An antibody Fv against a bacterial DUF2283 domain-containing protein

On one strand of our target, a bacterial DUF2283 domain-containing protein, sits a glutamate with an isoleucine and a leucine close by. It puts a negative charge beside a small hydrophobic patch, with more acidic residues spread over the surrounding strands and loops.

Here is the target: MKVIYDRETDTLTVIFADTLVAESDEDKPGVILDYDMAGNLVSIEILDASRRVASPERIEYQVTLPTL

And here is the starting antibody Fv: VH: EVQLLESGGGLVQPGGSLRLSCAASGFTFSDYAMSWVRQAPGKGLEWVSSIMGEGGSTYYADSVKGRFTISRDNSKNTLYLQMNSLRAEDTAVYYCARHSGSAHSFYGYMDVWGQGTTVTVSS VL: QAVLTQPASLSASPGASASLTCTLRSGINVGSRAIYWYQQKPGSPPQYLLRYYTDSNKQQGSGVPSRFSGSKDASANAGILLISGLQSEDEADYYCMIDDIRKSVFGGGTKLTVL

Backbone model:
Amino acid sequence: MKVIYDRETDTLTVIFADTLVAESDEDKPGVILDYDMAGNLVSIEILDASRRVASPERIEYQVTLPTL
Amino acid sequence: EVQLLESGGGLVQPGGSLRLSCAASGFTFSDYAMSWVRQAPGKGLEWVSSIMGEGGSTYYADSVKGRFTISRDNSKNTLYLQMNSLRAEDTAVYYCARHSGSAHSFYGYMDVWGQGTTVTVSS
Amino acid sequence: QAVLTQPASLSASPGASASLTCTLRSGINVGSRAIYWYQQKPGSPPQYLLRYYTDSNKQQGSGVPSRFSGSKDASANAGILLISGLQSEDEADYYCMIDDIRKSVFGGGTKLTVL
Repeated sequence: MKVIYDRETDTLTVIFADTLVAESDEDKPGVILDYDMAGNLVSIEILDASRRVASPERIEYQVTLPTL
Repeated sequence: EVQLLESGGGLVQPGGSLRLSCAASGFTFSDYAMSWVRQAPGKGLEWVSSIMGEGGSTYYADSVKGRFTISRDNSKNTLYLQMNSLRAEDTAVYYCARHSGSAHSFYGYMDVWGQGTTVTVSS
Repeated sequence: QAVLTQPASLSASPGASASLTCTLRSGINVGSRAIYWYQQKPGSPPQYLLRYYTDSNKQQGSGVPSRFSGSKDASANAGILLISGLQSEDEADYYCMIDDIRKSVFGGGTKLTVL
């Protein structure tokens, strides 16, 4: 999974898969969803990201352990 | 110096095919998304197609989708536009343009343009 | 309906200001779009001028004079390119552009004449 913040355009991109984009949608203004031929989510692109996320240049990633 | 040089334009009959090339120099080609933009004689700009630098995803204007294919060869620093089933309305100067920003982002502005190559579709 | 509408022509005097509008069709809110502006002089390819999203999210093209600026008029659903202190070299065609769900769309262009 890749997370890319472009300071020049203020866009945040999250890439979930290396497959080709076949279809794109903008369900909410400024949030673009990309899908492959099978309908799986490939990427999300967030416009005006510094207004939408608190710290677009910082990511916290946690993997929780299953509860036994 | 960043440069883009289009070639492959010419005269072609309706229904014919033509392949445009854009030679890039002065930058790391694979780091940039690229576009084709056309301008019919005496008319405005029309975006034709874009290709991402990584992942290779492609996007097309509705007017050309299914007939044109954008591609790139990063080892040759070259962008291509394969144009099939050409129509009179495809007559234009075709510009190659480099996008600013991430190779994965569609939302870069076109910061470097070539001088264009002319395509004429006429009987 | 065209996605972007620009007036075909505009005239202004040297030293004055010109305000070039780019109106989005209904169904696309100008507040949710970055507006890109390009200049084209006769016989030349287009040149990037600037991008405007908000006052805190904008970008000036390399070497583009600060007398070029972008804004939006939300009540008109329009992007605006302001050129102050007009000079004779500002006479050109001006295009706005937006991205509309992985498609780039140009306006029809405005021919600016400096008289």

Every structure and outcome we will discuss is a computed prediction about the interface, and none is measured. Numbering runs sequentially along each chain. Antibody residues carry the label VH or VL, and unlabelled residues belong to the target. Each mutant is made from the best design so far, which I call the template.

We begin with G to Y at VH position 108, in CDR-H3, and R to K at VL position 33, in CDR-L1. The glycine only grazes T9, while the arginine forms a salt bridge with E26. Predicted binding after these mutations is about the same. The lysine keeps the bridge and the new tyrosine finds no lasting partner, while VH Y107 shifts its packing from I32 and E45 to T9 and T11. It looks like an even trade, and we keep the template.

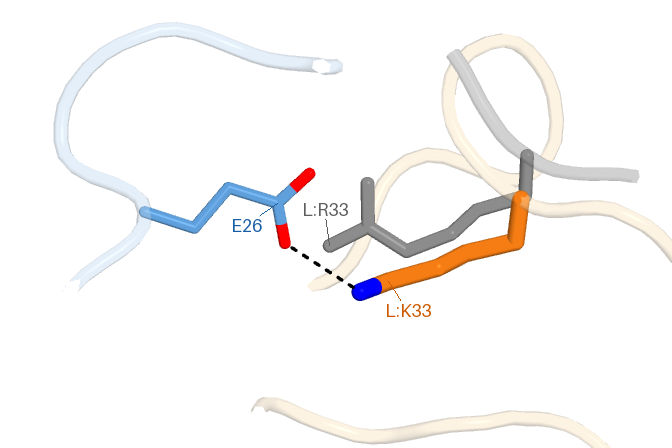
R to K at VL position 33 beside target E26, with the old side chain gray, the new one orange and the target's residues blue. Throughout, dashed lines are the polar contacts of just the one model drawn; only those that persist from model to model count as bonds in the text.

Next come R to D at VL position 51, in the framework, and N to Y at VL position 57, in CDR-L2. The arginine hydrogen-bonds to the E8 backbone and rests against T9, and the asparagine hydrogen-bonds to D10 and D48. There is reason to expect that this pair makes binding weaker. The mutant cannot be placed reliably on the target. An acid facing an acidic loop could be responsible, as could a bulky ring replacing a small amide.

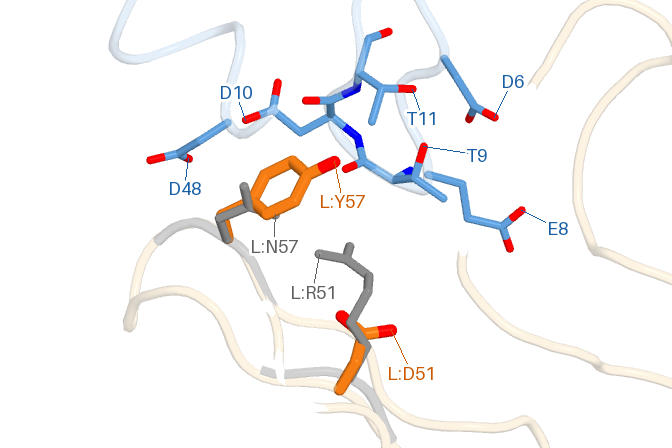
R to D at VL position 51 and N to Y at VL position 57, laid onto the template's pose near target E8, T9, D10 and D48.

Now take S to T at VH position 105 with Y to A at VL position 53. The serine hydrogen-bonds to E45, our opening glutamate, and the tyrosine lies against L47 and D48. This mutant's modelled binding underperforms the template's. No dependable structure emerges. Alanine may leave L47 uncovered, or threonine's extra methyl may crowd CDR-H3.

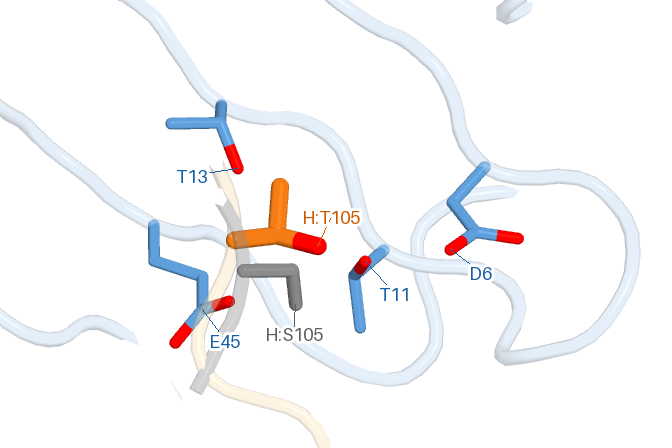
S to T at VH position 105, with target D6, T11, T13 and E45.

We turn to Y to M at VH position 107, with N to H at VL position 57. This CDR-H3 tyrosine covers I32, E45 and L47, and the asparagine bonds to D10 and D48. Against the template, predicted affinity is lower. The binding geometry is uncertain, so we cannot tell whether the missing ring or the altered hydrogen bonding matters more.

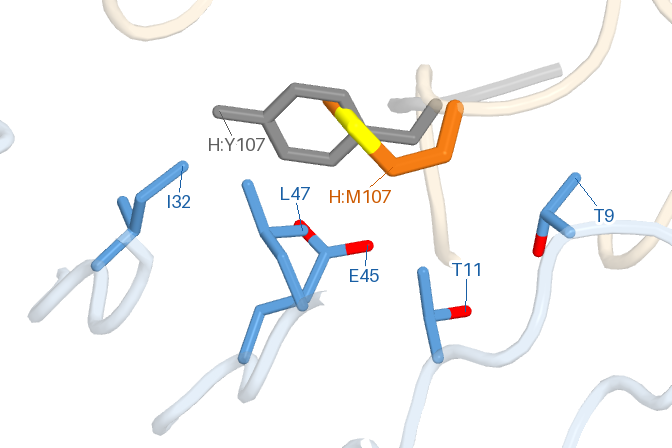
Y to M at VH position 107, with target T9, T11, I32, E45 and L47.

Suppose we make Y to T at VH position 107, with S to L at VL position 32. The tyrosine covers the same patch, and the serine just brushes P29. For this mutant, the modelled interface binds about as well, so the template stays. The threonine touches T9 and hydrogen-bonds to E45, and the leucine settles against P29. These contacts may make up for the ring.

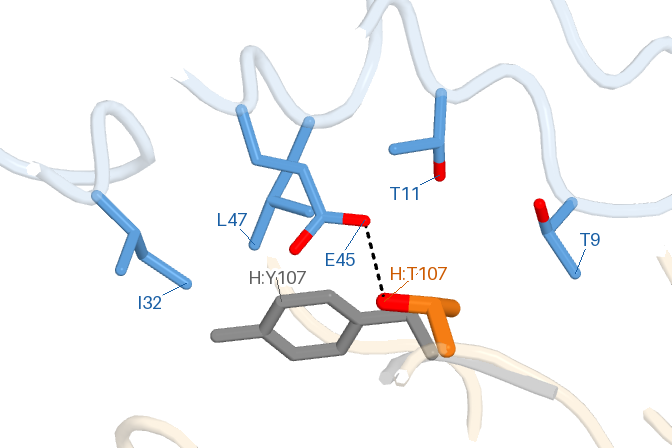
Y to T at VH position 107, among target T9, T11, I32, E45 and L47.

Another mutant pairs Y to L at VH position 107 with Y to T at VH position 59, in CDR-H2. The first ring lies over I32, E45 and L47, the second against V21. Binding after these mutations is predicted to be weaker. We get no trustworthy pose, but giving up two aromatic contacts at once plausibly costs too much packing.

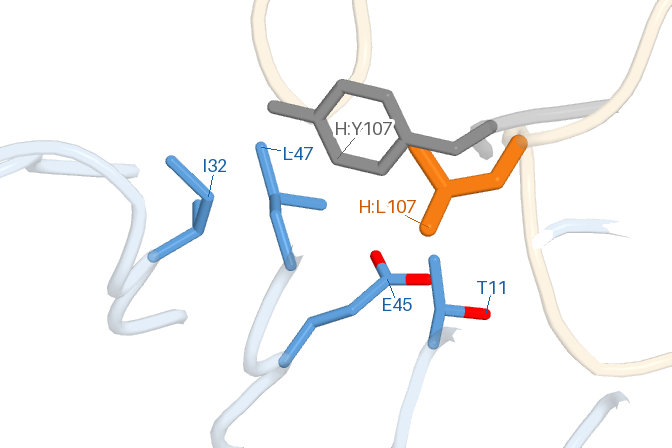
Y to L at VH position 107, laid onto the template's pose near target T11, I32, E45 and L47.

Then we have Y to K at VH position 107, again replacing the ring over E45, and M to N at VH position 110, where the methionine has no regular target contact. We have reason to expect weaker binding. Lysine might seem a natural partner for glutamate, but no settled pose supports that pairing. The methionine might also help shape the base of CDR-H3, so either mutation could be responsible.

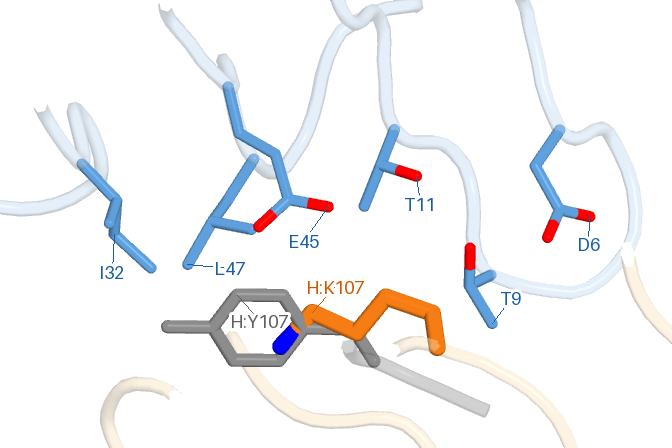
Y to K at VH position 107, with target D6, I32, E45 and L47.

Consider A to F at VL position 34 and I to K at VL position 101, in CDR-L3. The alanine has no consistent contact, while the isoleucine lies along S24, D25 and E26. This mutant's predicted binding outperforms the template's, and both mutations carry forward. The phenylalanine reaches T9, and the lysine only skims the isoleucine's former partners. VL S32 now meets P29 and VL N57 bonds to the T9 backbone, although CDR-H3 loses hydrogen bonds to D6 and E45. The ring may fill a gap and the positive charge may suit the acidic surface, but this mutant cannot separate the two.

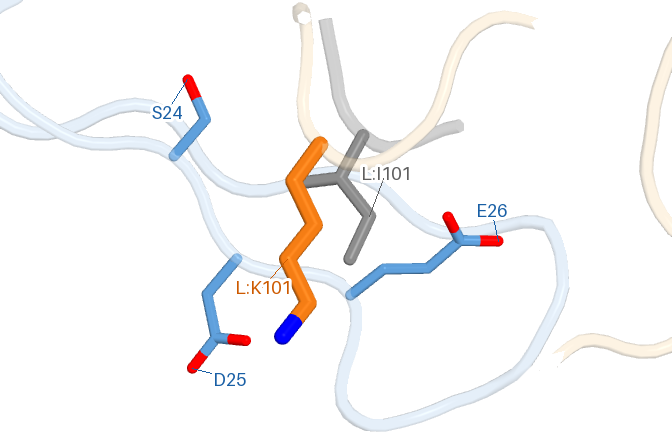
I to K at VL position 101, alongside target S24, D25 and E26.

On that template we try R to K at VL position 33 and F to L at VL position 34, which contact E26 and T9 respectively. Computed affinity, relative to the template, is lower. The salt bridge survives, but the leucine leans on L47 instead of T9. CDR-H3 gains hydrogen bonds to D6 and E8, while those from VL N57 to the T9 backbone and VH S57 to the V21 backbone disappear. Perhaps the antibody sits less snugly against the T9 loop.

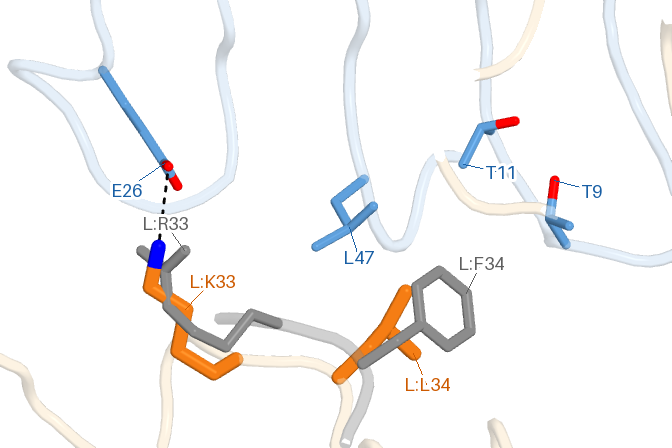
R to K at VL position 33 and F to L at VL position 34, with target T9, T11, E26 and L47.

Here is a single mutation, G to S at VH position 56, where the glycine lightly touches L20. The interface is predicted to bind worse. The serine finds no stable partner and the pose shifts. Despite new contacts elsewhere, VH E54 loses its salt bridge to K2 and VH S57 lets go of V21. CDR-H2 may need glycine's backbone freedom here.

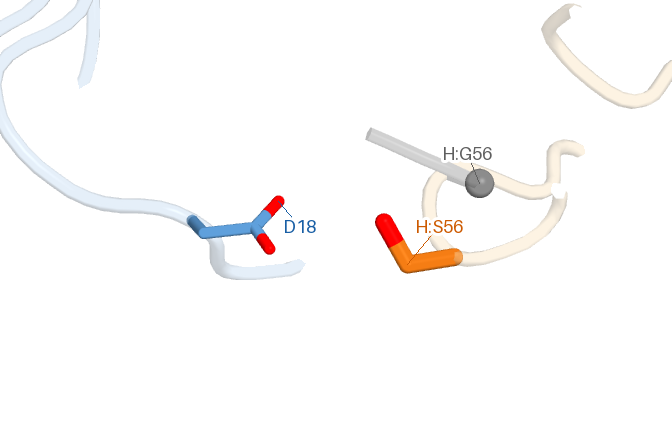
G to S at VH position 56 near target D18, with the template laid onto the mutant's pose.

What about R to K at VL position 33 alone, changing only the partner of E26? Predicted binding after this mutation is stronger, and the mutant becomes our template. The lysine holds the salt bridge, and VH Y107 gains contact with T11. Those contacts hardly explain the gain, but the comparison is useful: the same mutation lost ground when paired with F to L at VL position 34, which points to the leucine as the cause.

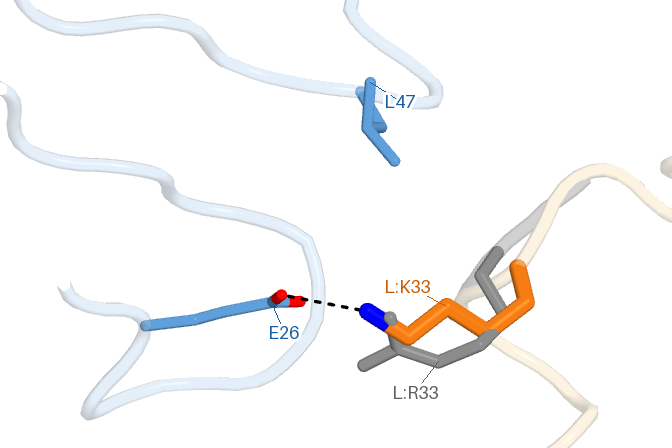
R to K at VL position 33, with target E26 and L47.

Now we combine A to G at VH position 103 with R to P at VL position 102. The alanine makes no persistent contact. The arginine lies across S24 and I32 and forms salt bridges with D34 and E45. There is reason to expect that these mutations make binding far weaker. No reliable complex is predicted. Proline cannot supply either bridge, and both mutations could disturb their loops.

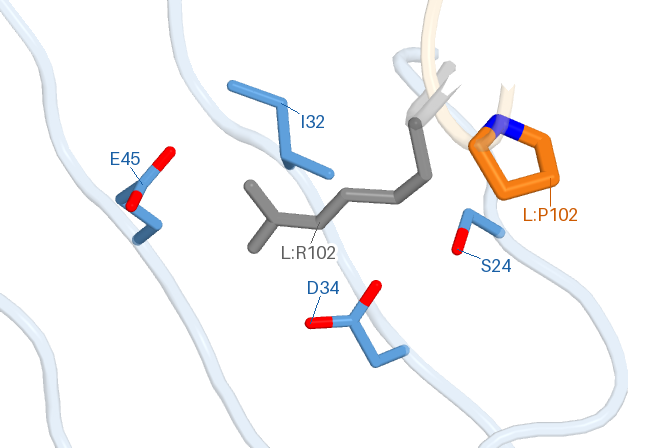
R to P at VL position 102, laid onto the template's pose by target S24, I32, D34 and E45.

Next are H to E at VH position 104 and N to E at VL position 57. The histidine rests on I4, and the asparagine bonds to the T9 backbone. In prediction, this mutant's binding underperforms the template's by a wide margin. Its placement is unresolved, but two added negative charges are probably unwelcome on so acidic a target.

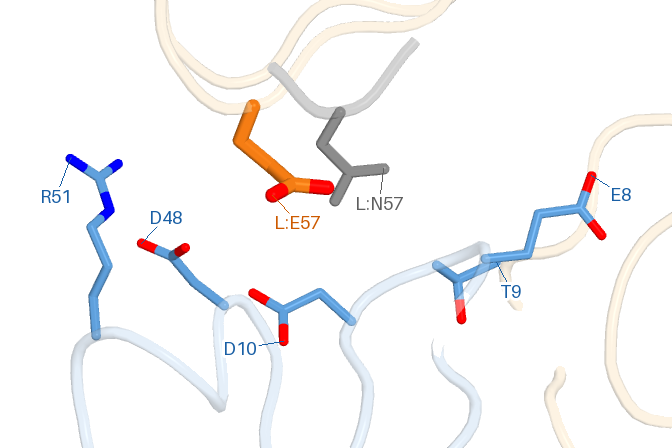
N to E at VL position 57, with the target's E8, T9, D10, D48 and R51.

Take K to T at VL position 101, where the lysine skims S24, D25 and E26. Expected affinity is similar to the template's, so the lysine stays. The threonine nestles against D25 and E26. Positive charge seems optional here, perhaps because closer packing can stand in for it.

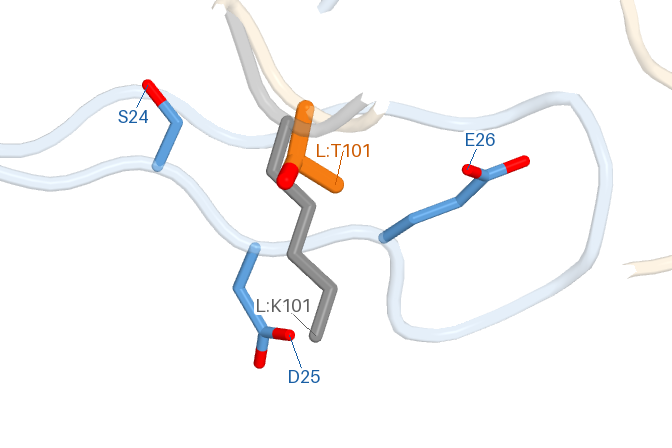
K to T at VL position 101, beside target S24, D25 and E26.

One residue along, we make R to S at VL position 102, replacing the partner of S24, I32, D34 and E45. The modelled interface binds far worse. There is no convincing pose to inspect, but this time the loss belongs to one mutation. Serine, like proline, presumably lacks the reach and charge to cross I32 and engage two carboxylates.

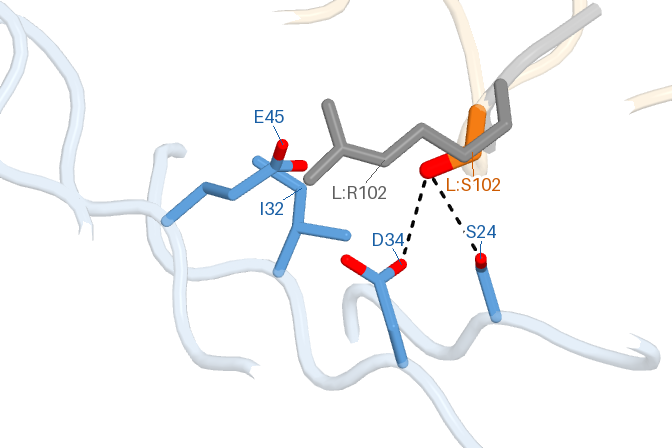
R to S at VL position 102, with target S24, I32, D34 and E45.

We move to G to S at VH position 55 and S to W at VL position 32. The glycine grazes L20, and the serine touches P29. Binding after these mutations is computed to be stronger, and both enter the template. VH S55 still only grazes L20, whereas VL W32 spreads over P29, G30 and R52. CDR-H3 gains hydrogen bonds to D6 and E8, and VL Y53 leaves L47. The broad indole is a plausible contributor, though the pair does not isolate it.

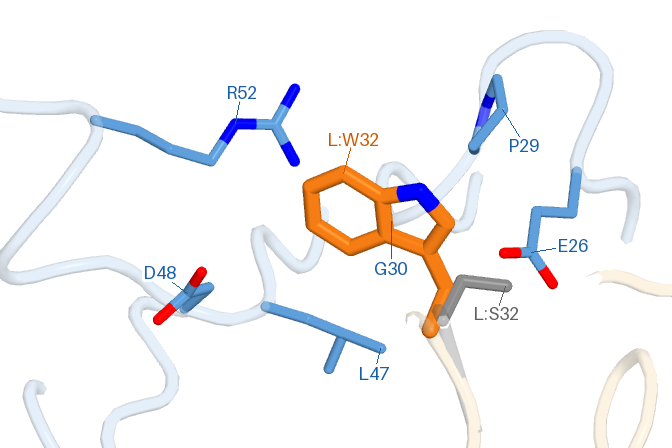
S to W at VL position 32, with target E26, P29, G30 and R52.

Now try Y to E at VH position 107. In this template the tyrosine contacts T11, E45 and L47 and hydrogen-bonds to E45. There is reason to expect binding that is neither clearly stronger nor weaker, and we keep the tyrosine. The new glutamate touches T9 and sits near the like charge of E45, while VH S102 loses its backbone bond to E8. The contacts do not explain this tolerance, which cautions us against blaming the earlier paired losses on this position alone.

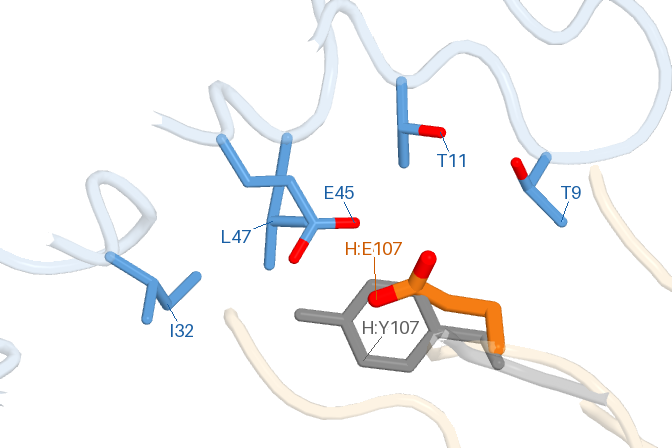
Y to E at VH position 107, among target T9, T11, I32, E45 and L47.

Consider W to L at VL position 32, where the indole spans P29, G30 and R52. This mutant's predicted binding underperforms the template's. Leucine reaches only P29, and the bond from VH S102 to E8 is lost. With VH S55 unchanged, this suggests that the breadth of tryptophan matters, since neither leucine nor serine covers as much.

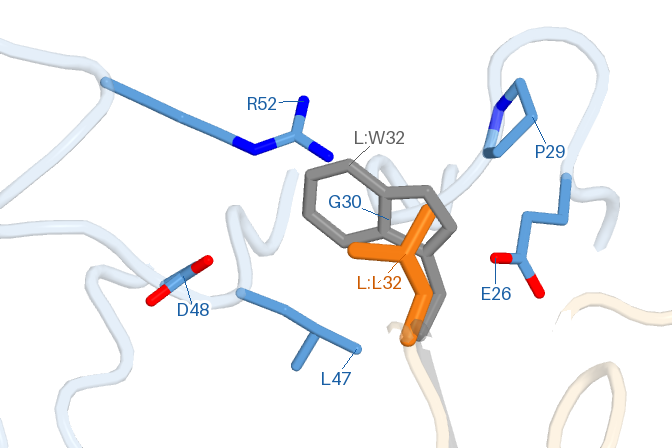
W to L at VL position 32, with target E26, P29, G30 and R52.

The best design overall therefore carries G to S at VH position 55 and, in VL, S to W at position 32, R to K at position 33, A to F at position 34 and I to K at position 101. It is predicted to bind far better than the start, with moderate confidence in the modelled interface.

Here is its sequence: VH: EVQLLESGGGLVQPGGSLRLSCAASGFTFSDYAMSWVRQAPGKGLEWVSSIMGESGSTYYADSVKGRFTISRDNSKNTLYLQMNSLRAEDTAVYYCARHSGSAHSFYGYMDVWGQGTTVTVSS VL: QAVLTQPASLSASPGASASLTCTLRSGINVGWKFIYWYQQKPGSPPQYLLRYYTDSNKQQGSGVPSRFSGSKDASANAGILLISGLQSEDEADYYCMIDDKRKSVFGGGTKLTVL

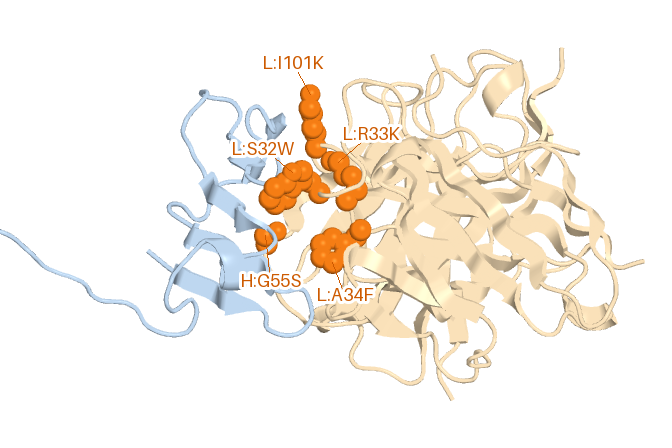
The whole final complex, with the target pale blue, the antibody pale orange and the side chains that differ from the start as orange spheres.

So what does this target want? Most clearly, the predictions favor arginine at VL position 102, reaching across I32 to D34 and E45. In CDR-L1 they favor a broad aromatic at VL position 32 over P29, G30 and R52, lysine at VL position 33 facing E26, and phenylalanine over leucine at VL position 34 against T9. They also favor glycine at VH position 56, in the loop that holds K2 and V21.

On the weaker evidence of paired mutations, they favor keeping the hydrogen bonding of VL R51, VL N57 and VH S105, and the rings of VL Y53, VH Y59 and VH H104. VL position 101 accepts threonine, and VH position 107 even accepts glutamate. What the predictions advise against is removing the arginine that bridges two acids, shrinking the CDR-L1 aromatics and, more tentatively, adding negative charge opposite the target's loop from E8 to D10.